User: A phenylalanine sits midway along a strand of my target, the S-adenosylmethionine decarboxylase proenzyme from Bacteroidota, and its backbone pairs with an 84-residue minibinder.

Target: MNELGLHILMEFNDCSLDILNDLESLEVAMNDAAAASKATIIKSVFHQFSPQGVTGVVVVAESHLAIHTWPEHGYAAVDFFTCNLKMDYKKAYDLLVERLNSKNHNFKSIKRGLIVSKSLENELSNS

Starting binder: ETLMEVFEEFLPEIEARAEEIAYELKGGKAEGEPMTFVDEDGVEYIALISVEVKNGIAYVKIKFYANIPGKNDRIIMRYPIPLN

Modelled complex:
Amino acid sequence: MNELGLHILMEFNDCSLDILNDLESLEVAMNDAAAASKATIIKSVFHQFSPQGVTGVVVVAESHLAIHTWPEHGYAAVDFFTCNLKMDYKKAYDLLVERLNSKNHNFKSIKRGLIVSKSLENELSNS
Amino acid sequence: ETLMEVFEEFLPEIEARAEEIAYELKGGKAEGEPMTFVDEDGVEYIALISVEVKNGIAYVKIKFYANIPGKNDRIIMRYPIPLN
Repeated sequence: MNELGLHILMEFNDCSLDILNDLESLEVAMNDAAAASKATIIKSVFHQFSPQGVTGVVVVAESHLAIHTWPEHGYAAVDFFTCNLKMDYKKAYDLLVERLNSKNHNFKSIKRGLIVSKSLENELSNS
Repeated sequence: ETLMEVFEEFLPEIEARAEEIAYELKGGKAEGEPMTFVDEDGVEYIALISVEVKNGIAYVKIKFYANIPGKNDRIIMRYPIPLN
């Protein structure tokens, strides 16, 4: 099976409350995480909600990174989607652990775009 | 109407101003004068532009918000402009 991309779902718990509501710090951290993974950054957009919380996206040539924070829970959700398997999502993860001051964190990876080859489809159809 | 929807409406004008600043800057960093926009309901919005030119690339940062007391919703957008 050939996947078209890899989706990394990162969970950052027990983060510093002030950091999770600091729009400028989060914007810098996410752009730095994209750069550390060797992504080519195209643009980024971040939005701070009232009364608190930040959402944002870094658009990269290889796909995107996104974040959403819940300062009241000390929690941030980050997803890192890439169609370039050479991107170092672990460096991005390690950087974010540090920048968010997360004391309890994990990630999982999900293969996306699992495509059955045409050769296999033809063999199955001929049965 | 959300802050993002209003931002998208005025974004072409903000980007045009950012490009003017980028091309006038010979290097280093500059901030444009605050831009003010008013929507159909009379709500005022502020756009703040900063530009830093390094190695022939202008790095634009835009901050956008409604000028409403007690509202702290904010948008930051960042993108590069190659200067060639």

What surrounds that pairing?

Expert: That is target F46. The binder's fifth strand runs alongside it, making backbone hydrogen bonds to target S44, F46 and Q48, while a neighboring target helix presents L23 and the acidic E24 and E27. All structures and binding effects here are computed, and only experiments could confirm them.

User: With the start as incumbent, what about R74N+Y79F? Binder R74 touches target L23 and pairs with Q48, while Y79 rests on target K43.

Expert: This variant is predicted to be neutral, so the incumbent stays. N74 keeps those contacts and adds a hydrogen bond to target Q48, while F79 only grazes target I42 and K43. A gain and a loss may cancel.

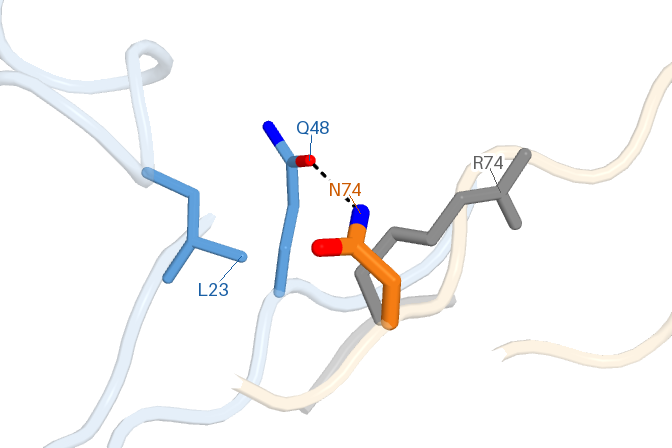
R74N near target L23 and Q48, with the old side chain gray, the new one orange and target residues blue. Only one of the repeated predictions is pictured each time, with dashes for its possible hydrogen bonds; the text follows the consensus of the predictions, so the two can differ.

User: And T2N+I76L? Binder T2 has no lasting target contact; I76 lies against target L23, E24 and E27 and pairs with F46.

Expert: The pair is expected to help and is carried forward. N2 makes no lasting contact either, and L76 keeps the same partners. Leucine may fit the helix better, but neither mutation is isolated.

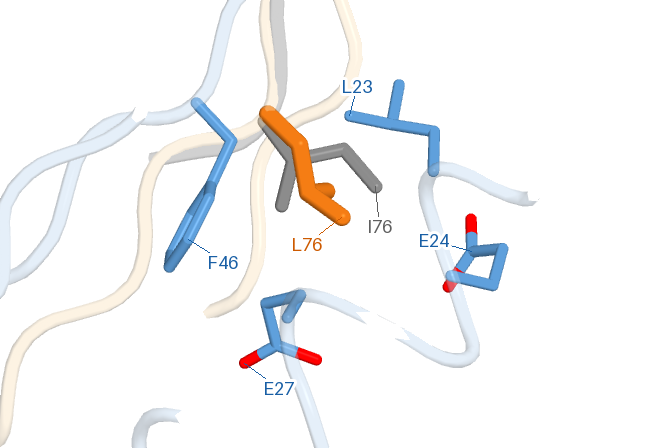
I76L among target L23, E24, E27 and F46.

User: Binder R78 forms a salt bridge with target E27 and pairs with S44. What does R78M do?

Expert: It is predicted to be beneficial and joins the incumbent. M78 keeps the backbone bond and settles against target N31, although binder K61 loses a salt bridge to target E24. A flexible, nonpolar chain may suit this spot better than a charged one.

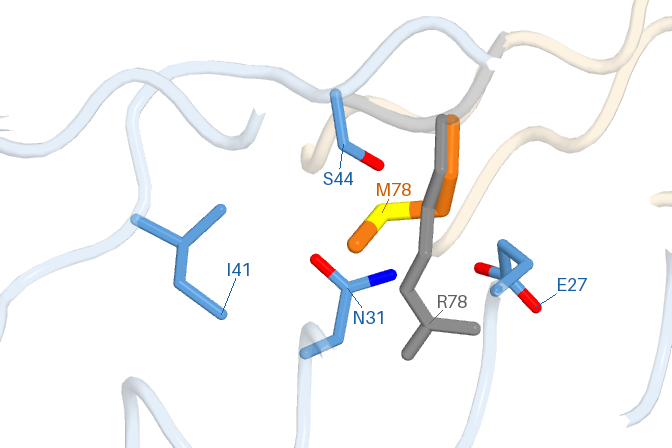
R78M with target E27, N31, I41 and S44.

User: What about L76E, where the binder's leucine touches target L23, E24 and E27?

Expert: That is expected to hurt, so leucine stays. Glutamate keeps the backbone pairing and still touches target L23 and E27, but its negative charge sits near E24 and E27, which probably repel it.

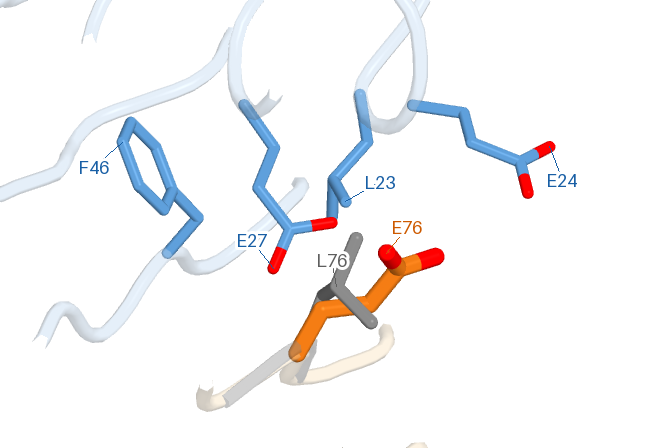
L76E beside target L23, E24, E27 and F46.

User: Binder K63, on the fourth strand, has a salt bridge to target E24. How does K63R fare?

Expert: Predicted to be beneficial, it becomes the incumbent. The bridge persists, while binder L3 eases away from target H47. Arginine's broad charged group may meet the carboxylate more favorably, though the contacts don't establish that.

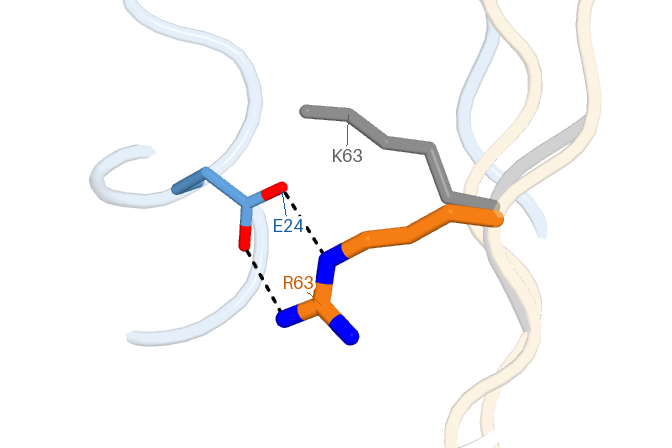
K63R beside target E24.

User: And R63E, at that same bridge to target E24?

Expert: It is expected to hurt badly, and arginine is retained. E63 has no stable target contact, and binder L76 loses touch with target E24. Binder K61 picks up a bridge to E24, apparently too little to offset the likely repulsion.

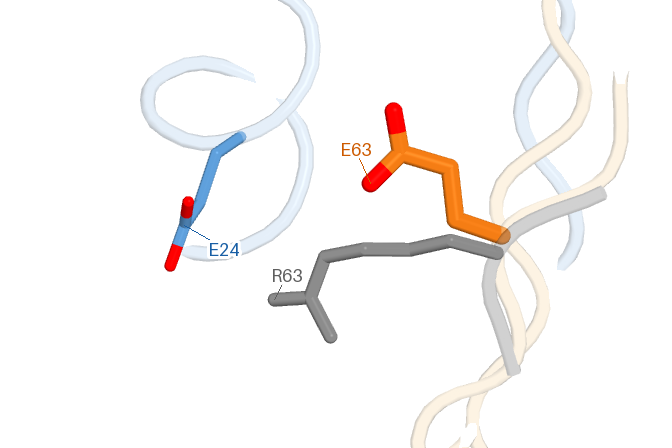
R63E with target E24.

User: Binder I75 only brushes target V45, F46 and H47. What happens with I75W?

Expert: The variant is predicted to be deleterious and is dropped. Tryptophan presses against those residues, but binder D73 loses its hydrogen bond to the backbone of target S50. The bulky ring may displace the adjoining binder loop.

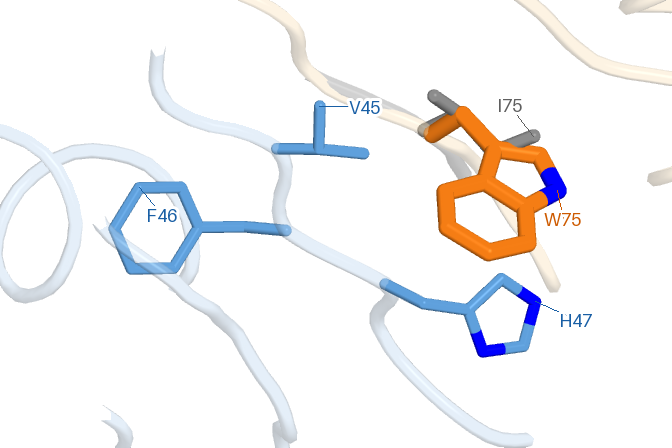
I75W alongside target V45, F46 and H47.

User: How about L3F+K61N? Binder L3 skims target H47, and K61 now lies against target E27, forming a salt bridge.

Expert: Together they are predicted to be strongly deleterious, so neither is kept. Binder F3, M4 and D73 gain contacts with target H47, but N61 hardly reaches E27. The lost bridge is a plausible cause, although the two effects cannot be separated.

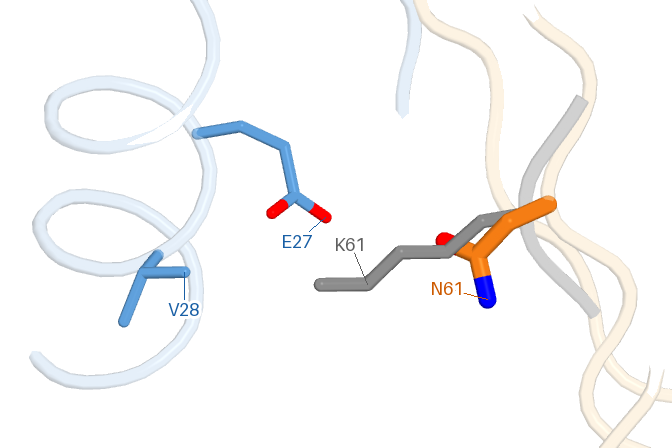
K61N near target E27 and V28.

User: Back at binder L76, against target L23, E24 and E27, what about L76F?

Expert: It is expected to hurt greatly, and the incumbent stands. No reliable bound arrangement emerges, so its contacts are unknown. The ring may be too large for the space between the target's helix and strand.

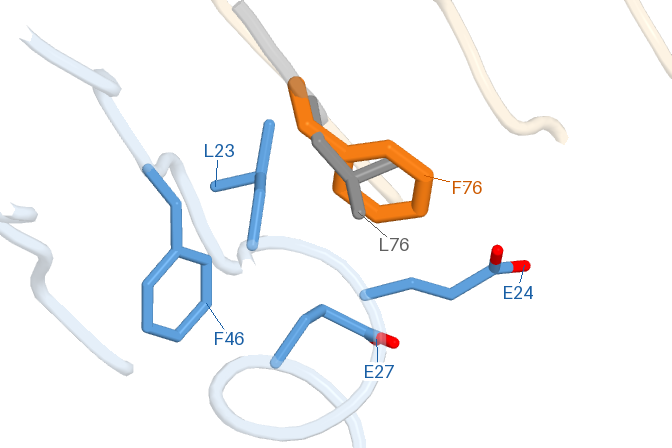
L76F with target L23, E24, E27 and F46.

User: And L76Y, replacing the same leucine against the target helix?

Expert: This too is predicted to be strongly deleterious and is set aside. The binder's placement is again uncertain, consistent with a site too tight for an aromatic ring, with or without a hydroxyl.

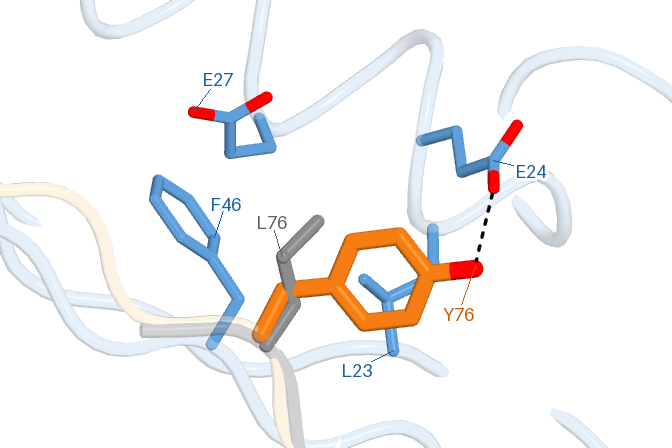
L76Y with target L23, E24, E27 and F46.

User: Consider Y45H+N72I+D73E+Y79V. Binder Y45 has no regular target contact, and N72 grazes target Q48 and S50. Binder D73 touches target F49 and bonds to S50's backbone, while Y79 leans on target K43.

Expert: The combination is expected to help, and all four enter the incumbent. I72 rests on target S50 and P51, and E73 touches and hydrogen-bonds to target H47. V79 only skims target I42 and K43, binder P80 now meets I42, and H45 remains unengaged. Both ends of the binder strand may sit better, but no single mutation can take the credit.

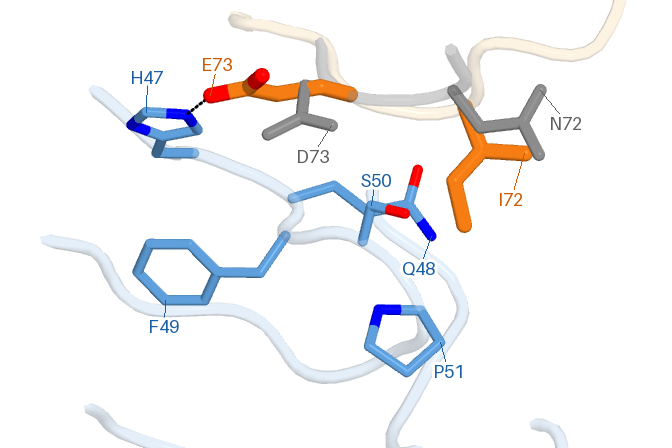
D73E and N72I with target H47, Q48, F49, S50 and P51.

User: Binder M78 now holds steady contact only through its backbone, with target S44. What about M78L?

Expert: It is predicted to be highly deleterious, so methionine remains. The backbone bond survives, but binder K61 no longer lies snugly against target E27. Branching might crowd this spot, though the contacts hardly explain so large an effect.

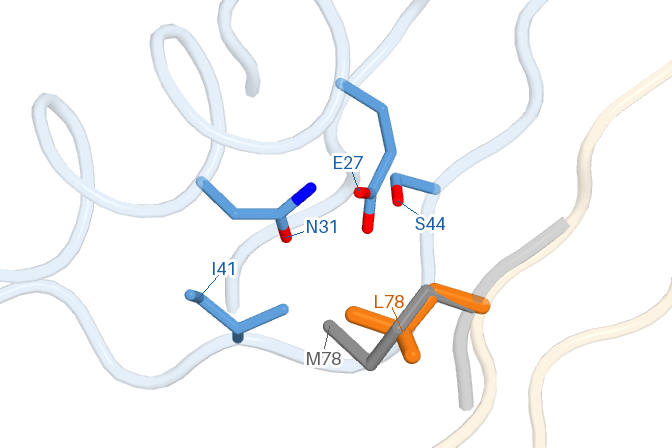
M78L near target E27, N31, I41 and S44.

User: Binder I75 currently rests on target H47. What does I75L change?

Expert: It is predicted to be neutral, leaving the incumbent in place. Leucine also touches H47, and binder P80 gains contact with target I41. This position seems to accept either isomer more readily than tryptophan.

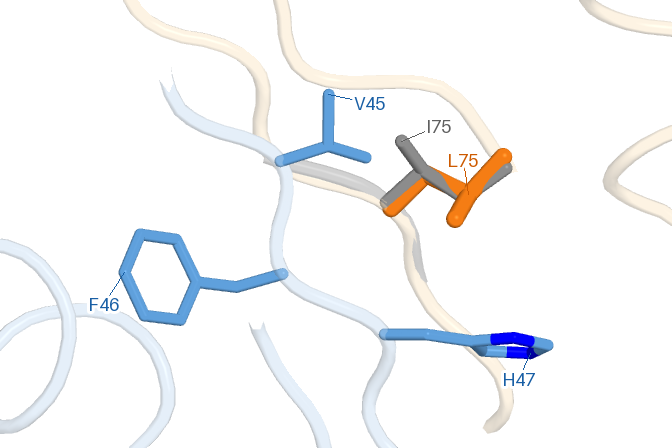
I75L alongside target V45, F46 and H47.

User: And L76S, at the binder leucine touching target L23, E24 and E27?

Expert: Serine is expected to hurt and is not adopted. It keeps the backbone pairing, touches target L23 and hydrogen-bonds to E27, but no longer covers the two glutamates. The new bond probably cannot repay the lost nonpolar contact.

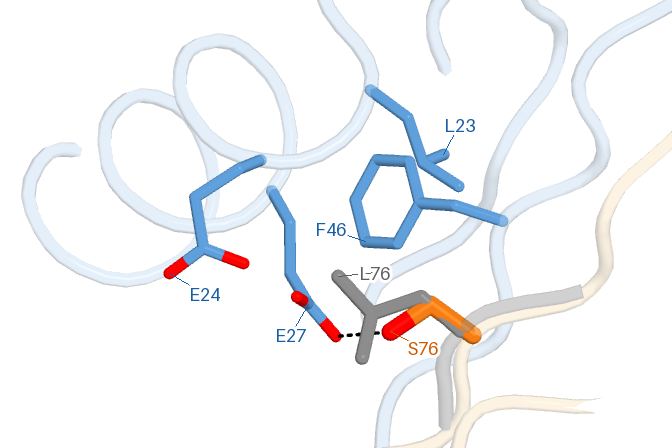
L76S among target L23, E24, E27 and F46.

User: What about R63Y+R74Q+I75L+M78Q? Binder R63 bridges to target E24, I75 touches target H47, and R74 and M78 pair with the target backbone at Q48 and S44.

Expert: The set is expected to hurt severely and is discarded. Y63, Q74 and Q78 hydrogen-bond to target E24, Q48 and E27 respectively, and L75 still meets H47. However, the salt bridge disappears, and packing loosens at binder K61, L76 and P80. Since I75L alone looks neutral, I suspect positions 63 and 78, both sensitive in other variants.

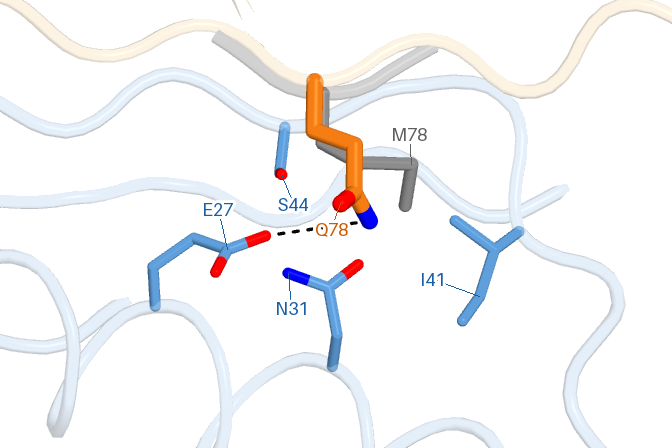
M78Q near target E27, N31, I41 and S44.

User: Binder I72 sits against target S50 and P51. How does I72D do?

Expert: No real change is expected, and isoleucine stays. Aspartate trades that packing for a hydrogen bond to target S50, while binder K61 fits less closely against target E27. This loop position appears to tolerate either chemistry.

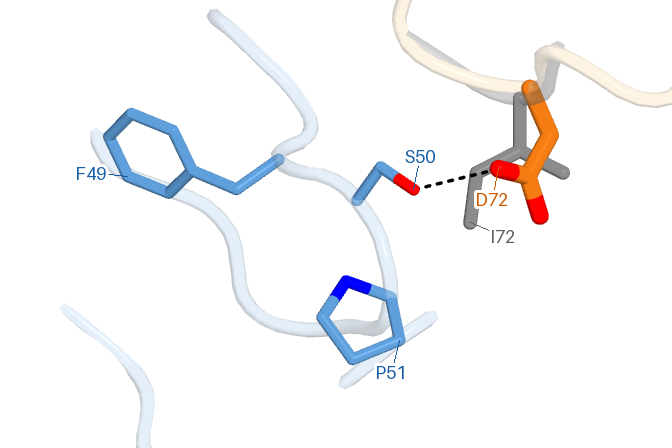
I72D beside target F49, S50 and P51.

User: Binder K71 has no persistent target contact. What about K71E?

Expert: It is predicted to be beneficial and becomes the incumbent. E71 also stays clear of the target. Binder P80 gains target I41, while I72 and I75 lose their packing. These contacts don't explain the gain; a longer-range charge effect is possible.

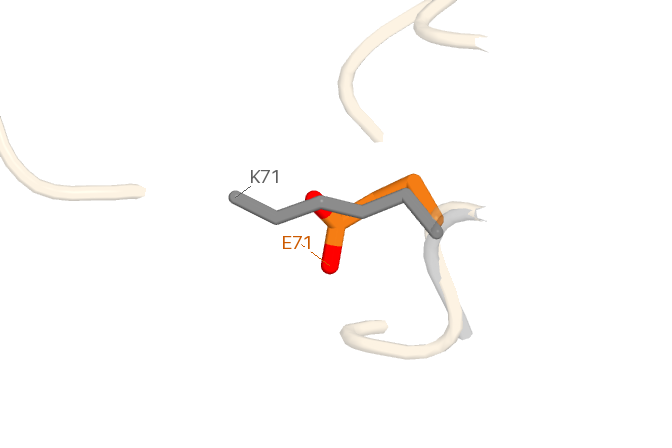
K71E in a binder loop, with no target residue close enough to draw.

User: And K61L? That binder lysine lies along target E27 and forms a salt bridge with it.

Expert: Leucine is predicted to be deleterious, so lysine is kept. L61 merely grazes target E24 and E27, and binder M77 loses contact with target K43. As with asparagine here, the missing positive charge is a likely cost.

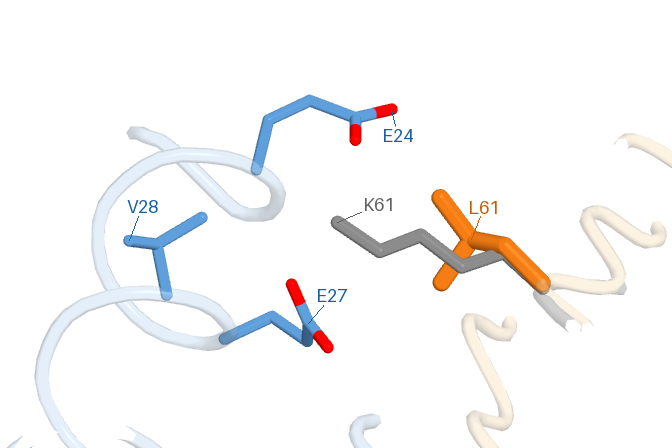
K61L near target E24, E27 and V28.

User: Which design comes out best overall?

Expert: The incumbent carrying T2N+Y45H+K63R+K71E+N72I+D73E+I76L+R78M+Y79V is predicted to be far better than the start, with a confidently modelled interface.

Final binder: ENLMEVFEEFLPEIEARAEEIAYELKGGKAEGEPMTFVDEDGVEHIALISVEVKNGIAYVKIRFYANIPGEIERILMMVPIPLN

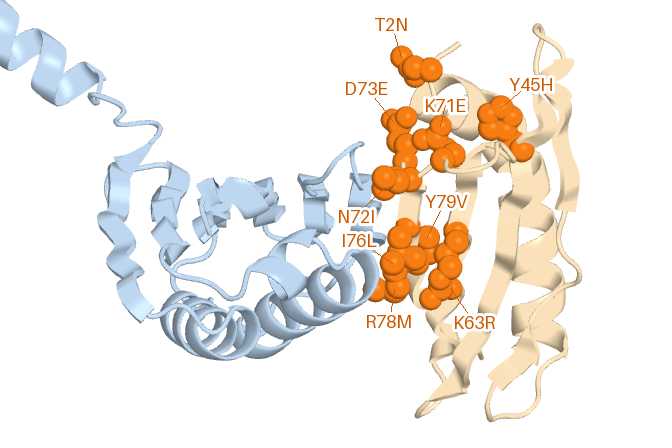
The final complex, with the target pale blue, the binder pale orange and side chains that differ from the start as orange spheres.

User: So what does this target want from a binder?

Expert: The predictions favor a strand whose positions 74, 76 and 78 pair with the backbone of target Q48, F46 and S44. They favor leucine at binder 76, against target L23, E24 and E27, and methionine at 78. Positive charges should face the acidic helix, with binder R63 meeting target E24 and K61 meeting E27. Around this core, binder E73 engages target H47, M77 covers target K43 and V45, and P80 rests on target I41 and I42. Binder positions 72 and 74 appear more forgiving.

On the binder, the predictions argue against aromatic, acidic or small polar residues at 76, leucine at 78, tryptophan at 75, and giving up the positive charge at 61 or 63.